The target is a 4a-hydroxytetrahydrobiopterin dehydratase from Actinomycetes. The site combines one side of a helix, a neighbouring strand and several loops, and a 65-residue minibinder lays its first helix across it.

Target sequence: LPDGEELISPLDQGVPPRGSGVPTTLTPRLLEQEEIDRALAALEGWEGDEHRLRRTVVLPPERHRPLRDAVARAERDMTHHARVEQRQDAITFEVWTHSLDRVTDMDVELARRIDAAVAALGSSG

Starting binder: QEDEIYRLLIYDKFVNALYDLRYEGKLPGFKNYREIVEYILKKYGISRKYFSPSDYIKIAKKVLQ

Here is the predicted structure of the unmutated complex.
């Protein structure tokens, strides 16, 4: 299997072969501190810095799986994942871009979608 | 610069595949990190241009610890 995979040409790797019309969302964008501060101000219950965004959601154990499933859908839609730690009465989500060891625009968007999942879970009752 | 961008995208694509397997509960079904890596590279079509199999093993260990 090591030799069975082909890459797009190096000349095309920073931009997909189609190039034109493709948004920069294929490449995570590092955020400046002011952008991070604004994102945290707009996000419910999130804290962090240039390295990590983190939110702990307090919820009973029976709600853990539904929340995890809703977040997993968002993660798959974005092809971007949070690190998840579960405790008896809480789930902690930690989001960053691993290759850069930094928070990017994709991390803020995933955090927004996690917030939407949390809100939707609370209103589904 | 473009090579660096693709290297970062490939790195993160591999990491996302690891998280998918973890969410699906499939990680315990592998004998070792090498099997996890080989499975991911094949299933997700992930390039070996910038990372050797041993590089991917190191990444997997870092992410999953």
């Amino acid at each position: 299997l090591p030799d069975g995979e082909e890459l797009i040409s190096p000349l095309d790797q920073g931009v997909p072969p189609r190039g034109s019309g493709v948004p920069t969302t294929l490449t995570p964008r590092l955020l400046e501190q002011e952008e991070i501060d604004r994102a945290l101000a707009a996000l419910e219950g999130w804290e962090g810095d240039e390295h990590r965004l983190r939110r702990t959601v307090v919820l009973p154990p029976e709600r853990h799986r539904p929340l995890r499933d809703a977040v997993a859908r968002a993660e798959r839609d974005m092809t971007h994942h949070a690190r998840v730690e579960q405790r008896q009465d809480a789930i902690t989500f930690e989001v960053w871009t691993h290759s850069l060891d930094r928070v990017t625009d994709m991390d803020v968007e995933l955090a927004r979608r996690i917030d939407a999942a949390v809100a939707a879970l609370g209103s589904s009752g | 610069q473009e090579d660096e961008i693709y290297r970062l995208l490939i790195y993160d694509k591999f990491v996302n595949a690891l998280y998918d397997l973890r969410y699906e509960g499939k990680l315990p079904g592998f004998k070792n990190y090498r099997e996890i890596v080989e499975y991911i590279l094949k299933k997700y079509g992930i390039s070996r241009k910038y990372f050797s199999p041993s590089d991917y093993i190191k990444i997997a260990k870092k992410v999953l610890q």

In the starting design, one end of that helix meets the target loop carrying His98 and Ser99, the middle crosses target Thr79 and His81, and the other end reaches the target helix bearing Asp69 and Arg76. The structures and binding changes all come from a model's prediction of each variant's interface, not from measurement.

### Candidate 1: Tyr6→Leu

Binder Tyr6, early in the first helix, has no consistent contact with the target. With leucine there, predicted binding is about the same. Leu6 finds no partner either, while the binder shifts and loses the salt bridge from its Asp20 to target Arg76. The starting design remains the current lead.

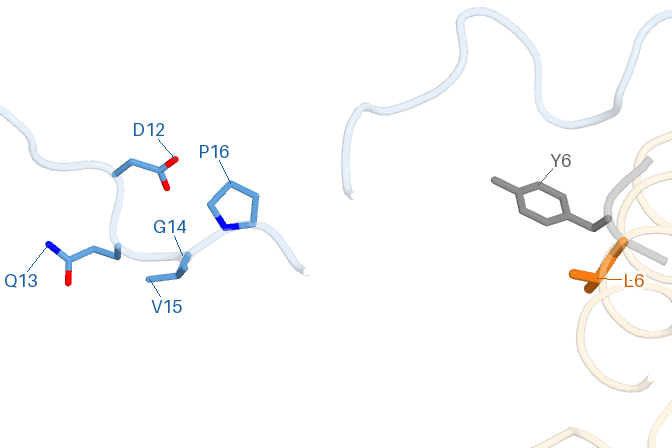
Tyr6→Leu near target Gln13, Gly14 and Val15, with the old side chain in gray, the new one in orange and target residues in blue. In every panel, a dashed line is a polar contact in that particular model; the text follows the consensus of the predictions, so the two can differ.

### Candidate 2: Asp3→Glu and Lys13→Phe

Neither of these first-helix residues engages the target steadily. Together the substitutions give a better predicted binder, and both are carried forward. Glu3 stays uninvolved, but Phe13 rests against target Thr79 in an adjusted pose. That added packing may explain the gain, although neither substitution is tested alone.

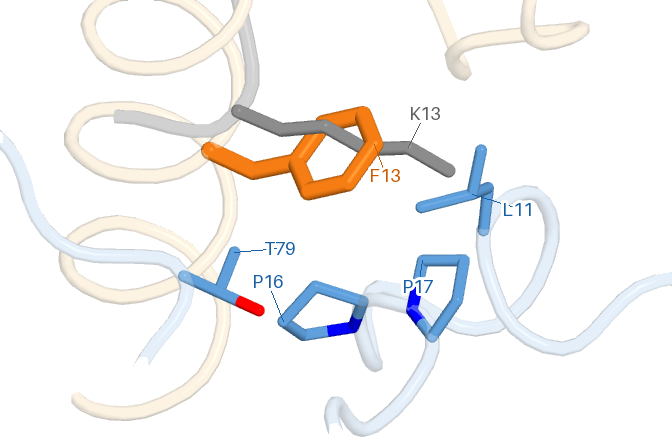
Lys13→Phe with target Leu11, Pro16, Pro17 and Thr79.

### Candidate 3: Tyr11→Lys

Binder Tyr11 lies against target His98 and Ser99. The lysine variant ranks far lower than the current lead and cannot be placed reliably on the target. A flexible, charged chain is probably a poor replacement for a broad ring covering this loop.

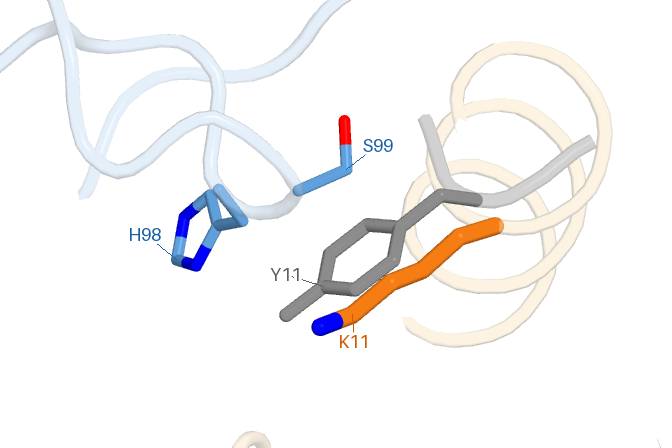
Tyr11→Lys beside target His98 and Ser99.

### Candidate 4: Arg22→Phe

Binder Arg22 sits close to another positive charge, target Arg83. Phenylalanine is predicted to weaken binding greatly. It makes no lasting contact, and the binder moves: its Tyr23 leaves target Asp69 and Ala72 for Val84 and the backbone of Ala82. That rearrangement may cost more than removing the charge repulsion saves.

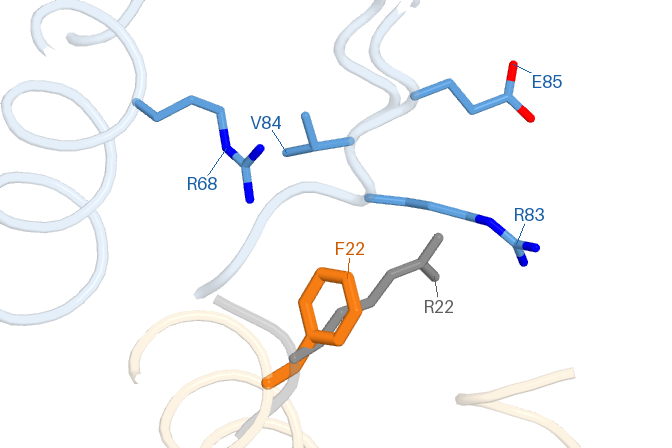
Arg22→Phe with target Arg68, Arg83, Val84 and Glu85.

### Candidate 5: Tyr23→Lys

Binder Tyr23 leans on Arg68 and Ala72 of the target helix and hydrogen-bonds to its Asp69. Predicted binding is much weaker with lysine, and no dependable pose emerges. Lysine could in principle pair with the aspartate, so the result suggests that the ring's packing matters here.

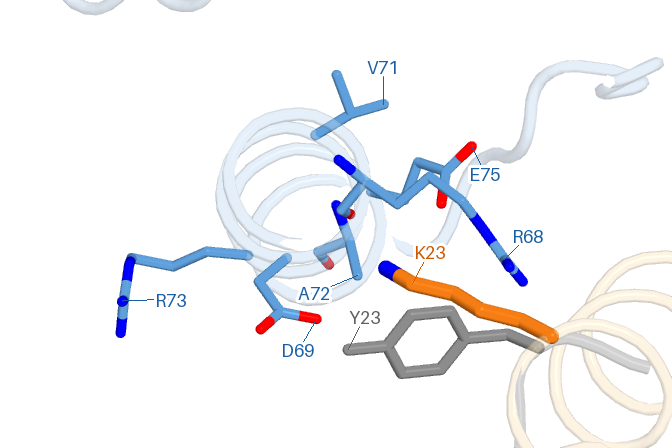
Tyr23→Lys, overlaid on the earlier design's pose, with target Arg68, Asp69 and Ala72.

### Candidate 6: Asn16→Leu

In mid-helix, binder Asn16 touches target Thr79 and His81, and hydrogen-bonds to His81 and the His80 backbone. This candidate is a far poorer predicted binder. Leu16 keeps the packing and makes a backbone hydrogen bond to His81, but the pose changes and binder Asp20 loses its own bond to that histidine. Leucine apparently adds too little to repay the loss of the amide's hydrogen bonds.

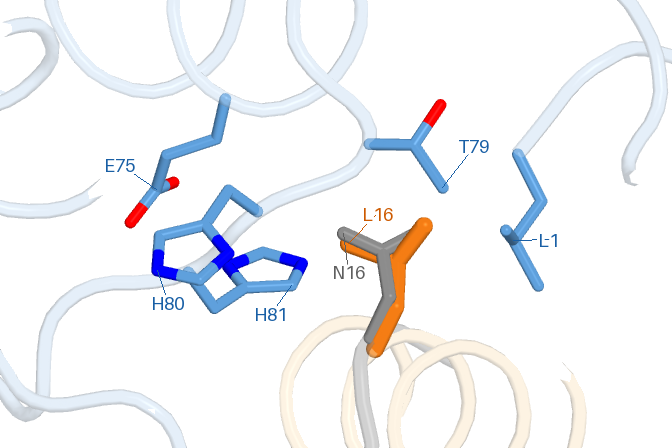
Asn16→Leu among target Thr79, His80 and His81.

### Candidate 7: Asn16→Val

The same asparagine, with its hydrogen bonds to target His80 and His81, now becomes valine. The design ranks much lower, and its position on the target is uncertain. Valine's short side chain cannot hydrogen-bond and is less suited to a helix, either of which could contribute.

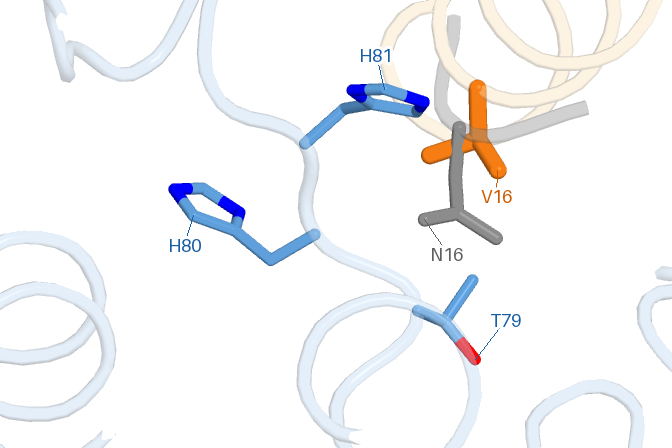
Asn16→Val with target Thr79, His80 and His81.

### Candidate 8: Leu8→Asn

Binder Leu8 contacts target Ser99 and Leu100. Asparagine is predicted to strengthen binding, making this the current lead. Asn8 retains only the Ser99 contact and shows no new hydrogen bond, so the contacts do not explain the gain.

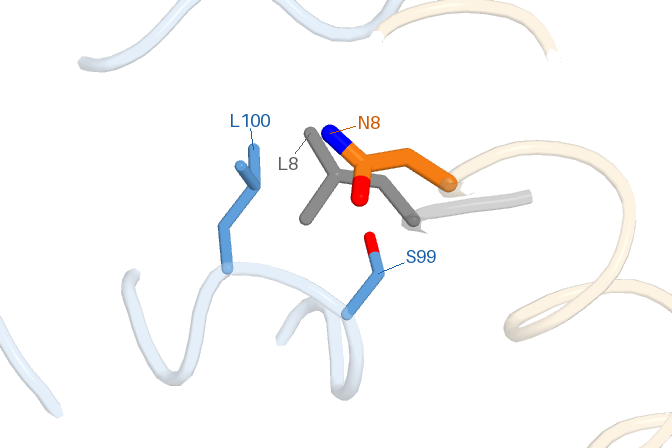
Leu8→Asn next to target Ser99 and Leu100.

### Candidate 9: Asn16→Phe

In the current lead, Asn16 sits against target Thr79 and His81, hydrogen-bonding to both. With phenylalanine, predicted binding is stronger, and the substitution is kept.

The ring spans target Arg76, Thr79 and His80, and the binder settles into a new position. Its Tyr6 now meets target Pro10 and hydrogen-bonds to the Ile8 backbone, while its Leu9 reaches target Val15. Unlike leucine or valine, a large flat ring seems to offer enough packing, locally and through the altered pose, to outweigh the lost polar contacts.

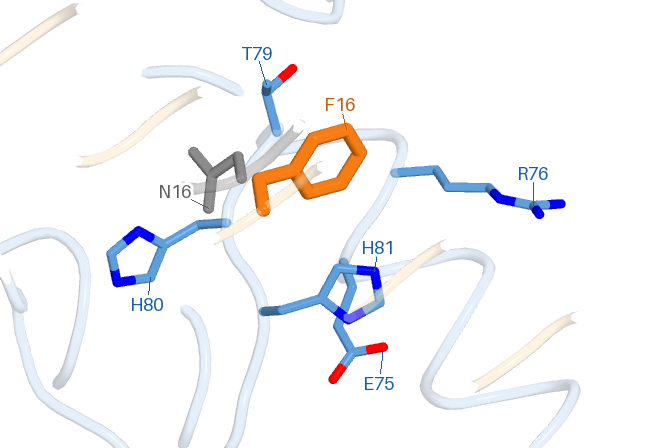
Asn16→Phe with target Arg76, Thr79, His80 and His81.

### Candidate 10: Asp12→Ser

Binder Asp12 hydrogen-bonds to the backbone of target His98 and Ser99, and to the Ser99 side chain. Serine makes a much poorer predicted binder, with no well-defined placement. Although polar, it is probably too short to reproduce the network that a carboxylate supports.

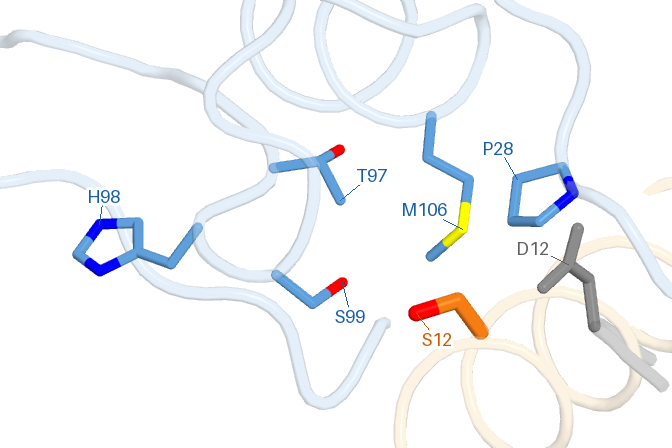
Asp12→Ser beside target Thr97, His98 and Ser99.

### Candidate 11: Tyr6→Leu

Binder Tyr6 now lies against target Pro10, Gln13 and Val15 and bonds to the Ile8 backbone. Leucine leaves predicted binding essentially unchanged, and the current lead keeps tyrosine. Leu6 touches only target Gln13, and binder Tyr50 loses its hydrogen bond to that residue, while the backbone of binder Gln65 gains one to target Arg83. Either these changes offset each other or the tyrosine's contacts contribute little.

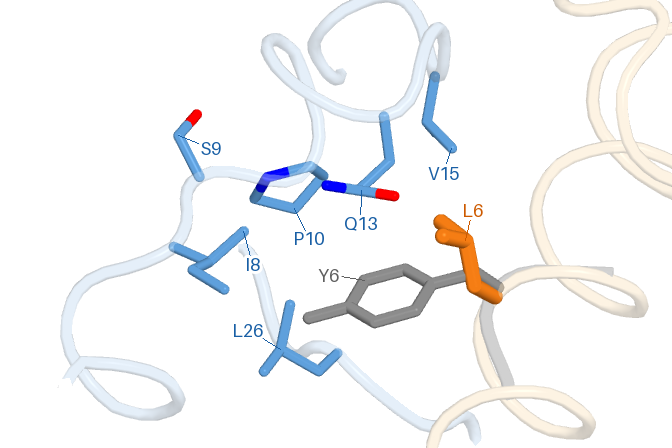
Tyr6→Leu with target Ile8, Pro10, Gln13 and Val15.

### Candidate 12: Phe16→Gln

Binder Phe16 covers target Arg76, Thr79 and His80. Putting an amide back as glutamine ranks far lower. Gln16 contacts target His80 and His81, and the shifted binder loses Tyr6's hold on target Ile8, Pro10 and Gln13. Glutamine appears to supply neither the ring's packing nor asparagine's hydrogen bonds.

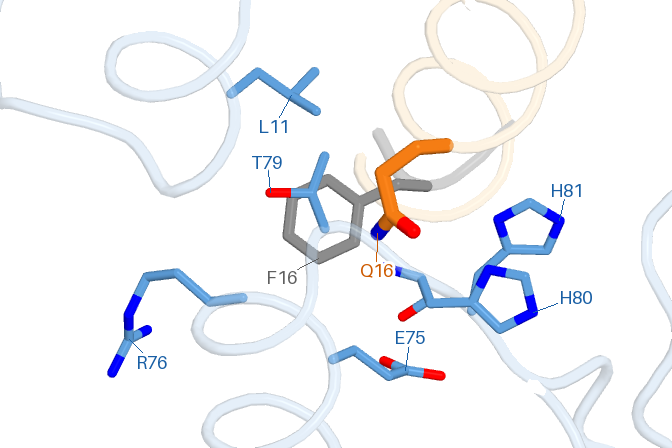
Phe16→Gln among target Arg76, Thr79, His80 and His81.

### Candidate 13: Phe16→Leu

Here the ring lying across target Arg76, Thr79 and His80 is exchanged for an aliphatic side chain. Predicted binding is far weaker. Leu16 touches target Leu7, Thr79 and His81 in a different pose, where binder Gln65 gains a backbone hydrogen bond to target Arg83 but binder Tyr6 leaves target Ile8, Pro10 and Gln13. Size and shape seem to matter beyond hydrophobicity alone.

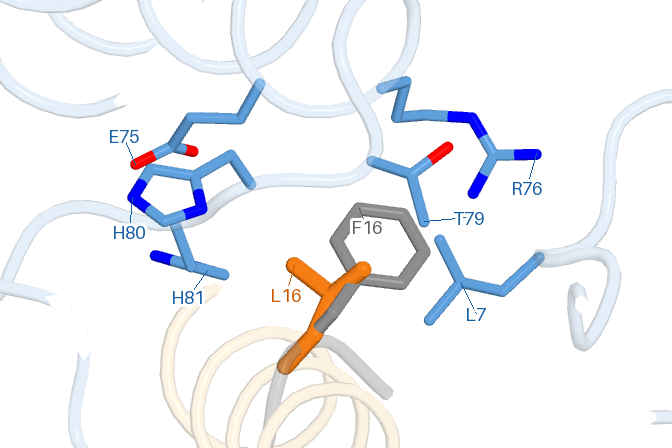
Phe16→Leu with target Leu7, Arg76, Thr79 and His81.

### Candidate 14: Gln65→Ser

Gln65, the binder's C-terminal residue, has no stable partner in the current lead. The serine variant ranks about level and is not adopted. Ser65 only grazes target Arg83, consistent with a peripheral position.

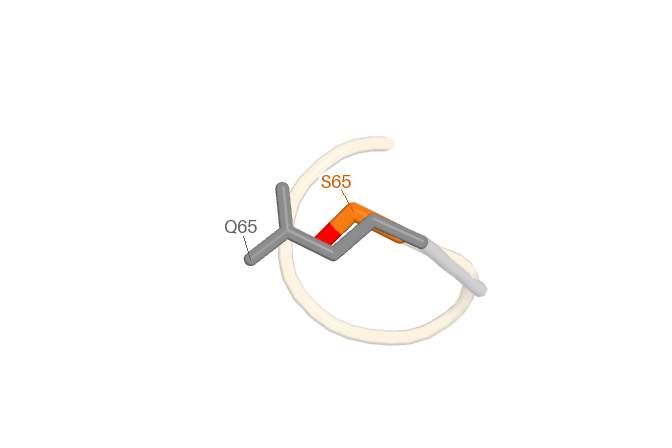
Gln65→Ser, with no target residue near enough to be drawn.

### Candidate 15: Val15→Asn

The binder's Val15 presses against target His98. Asparagine is predicted to weaken binding sharply, leaving the binding mode unresolved. Valine probably provides a compact nonpolar surface for the histidine, between binder Tyr11 and Tyr19, that an amide cannot match.

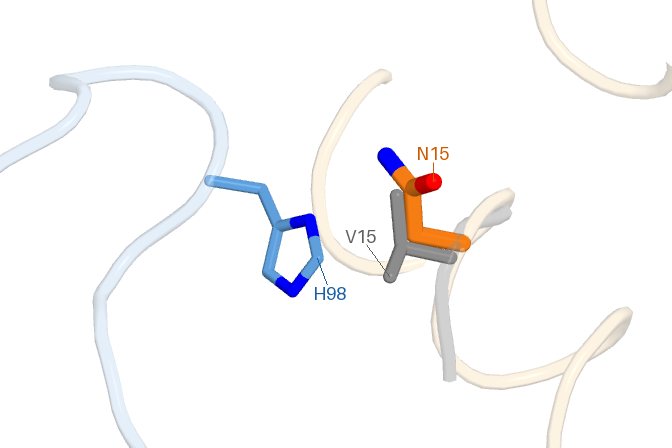
Binder Val15→Asn beside target His98.

### Candidate 16: Asp12→Leu

This substitution replaces the binder carboxylate that hydrogen-bonds to target His98 and Ser99. The candidate ranks far below the current lead and yields no trustworthy pose. Leucine is branched much like aspartate, but its side chain cannot hydrogen-bond. Taken with the serine result, this suggests that the loop needs both reach and hydrogen-bond acceptors.

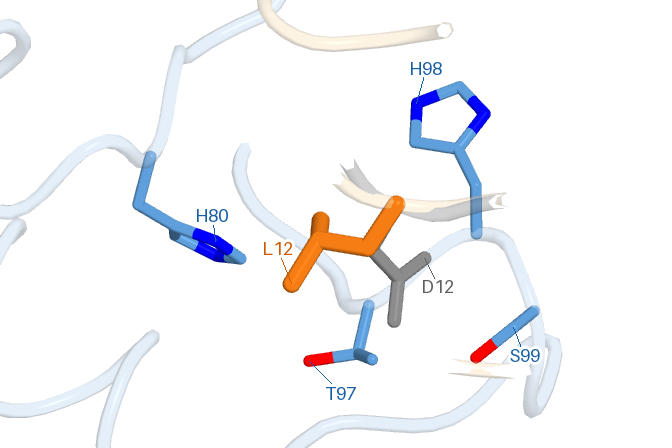
Asp12→Leu, overlaid on the earlier design's pose, with target His80, Thr97, His98 and Ser99.

### What the predictions favor

The best design is candidate 9, which carries Asp3→Glu, Leu8→Asn, Lys13→Phe and Asn16→Phe. It is a far better predicted binder than the start, and its interface is modelled with confidence.

Final binder: QEEEIYRNLIYDFFVFALYDLRYEGKLPGFKNYREIVEYILKKYGISRKYFSPSDYIKIAKKVLQ

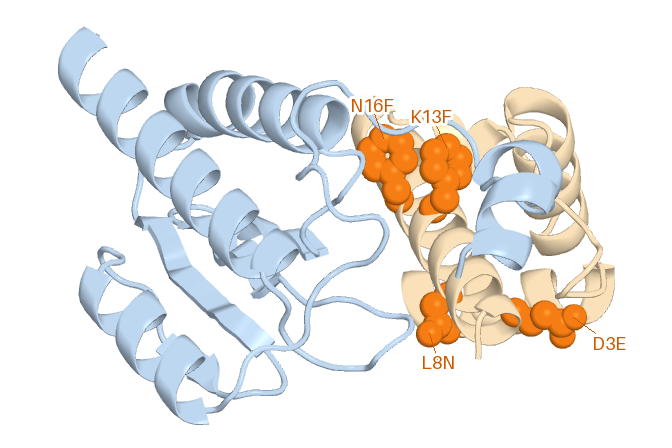
The final complex, with the target in pale blue, the binder in pale orange and side chains that differ from the start as orange spheres.

The predictions favor a helix that combines a polar anchor with aromatic packing. At the target's His98 and Ser99 loop, that means an aspartate at binder position 12 for hydrogen bonds, an aromatic ring at 11 and a small nonpolar side chain at 15. Nearby, asparagine is preferred to leucine at position 8, for unclear reasons.

Binder position 16 does best with phenylalanine against target Arg76, Thr79 and His80. Asparagine is a lower-ranked alternative, while leucine, valine and glutamine fare badly. Binder Phe13 adds packing on target Pro16 and Thr79, though its benefit is not separated from that of Glu3. Against the target helix, the predictions favor tyrosine at binder position 23. Binder Asp20 and Glu24 form salt bridges with target Arg76, but their importance is untested.

Binder positions 6 and 65 tolerate the substitutions tried. The predictions argue against replacing Tyr11 or Tyr23 with lysine, removing the carboxylate at 12, putting asparagine at 15, or trading binder Arg22 for phenylalanine, even though a like charge lies close by.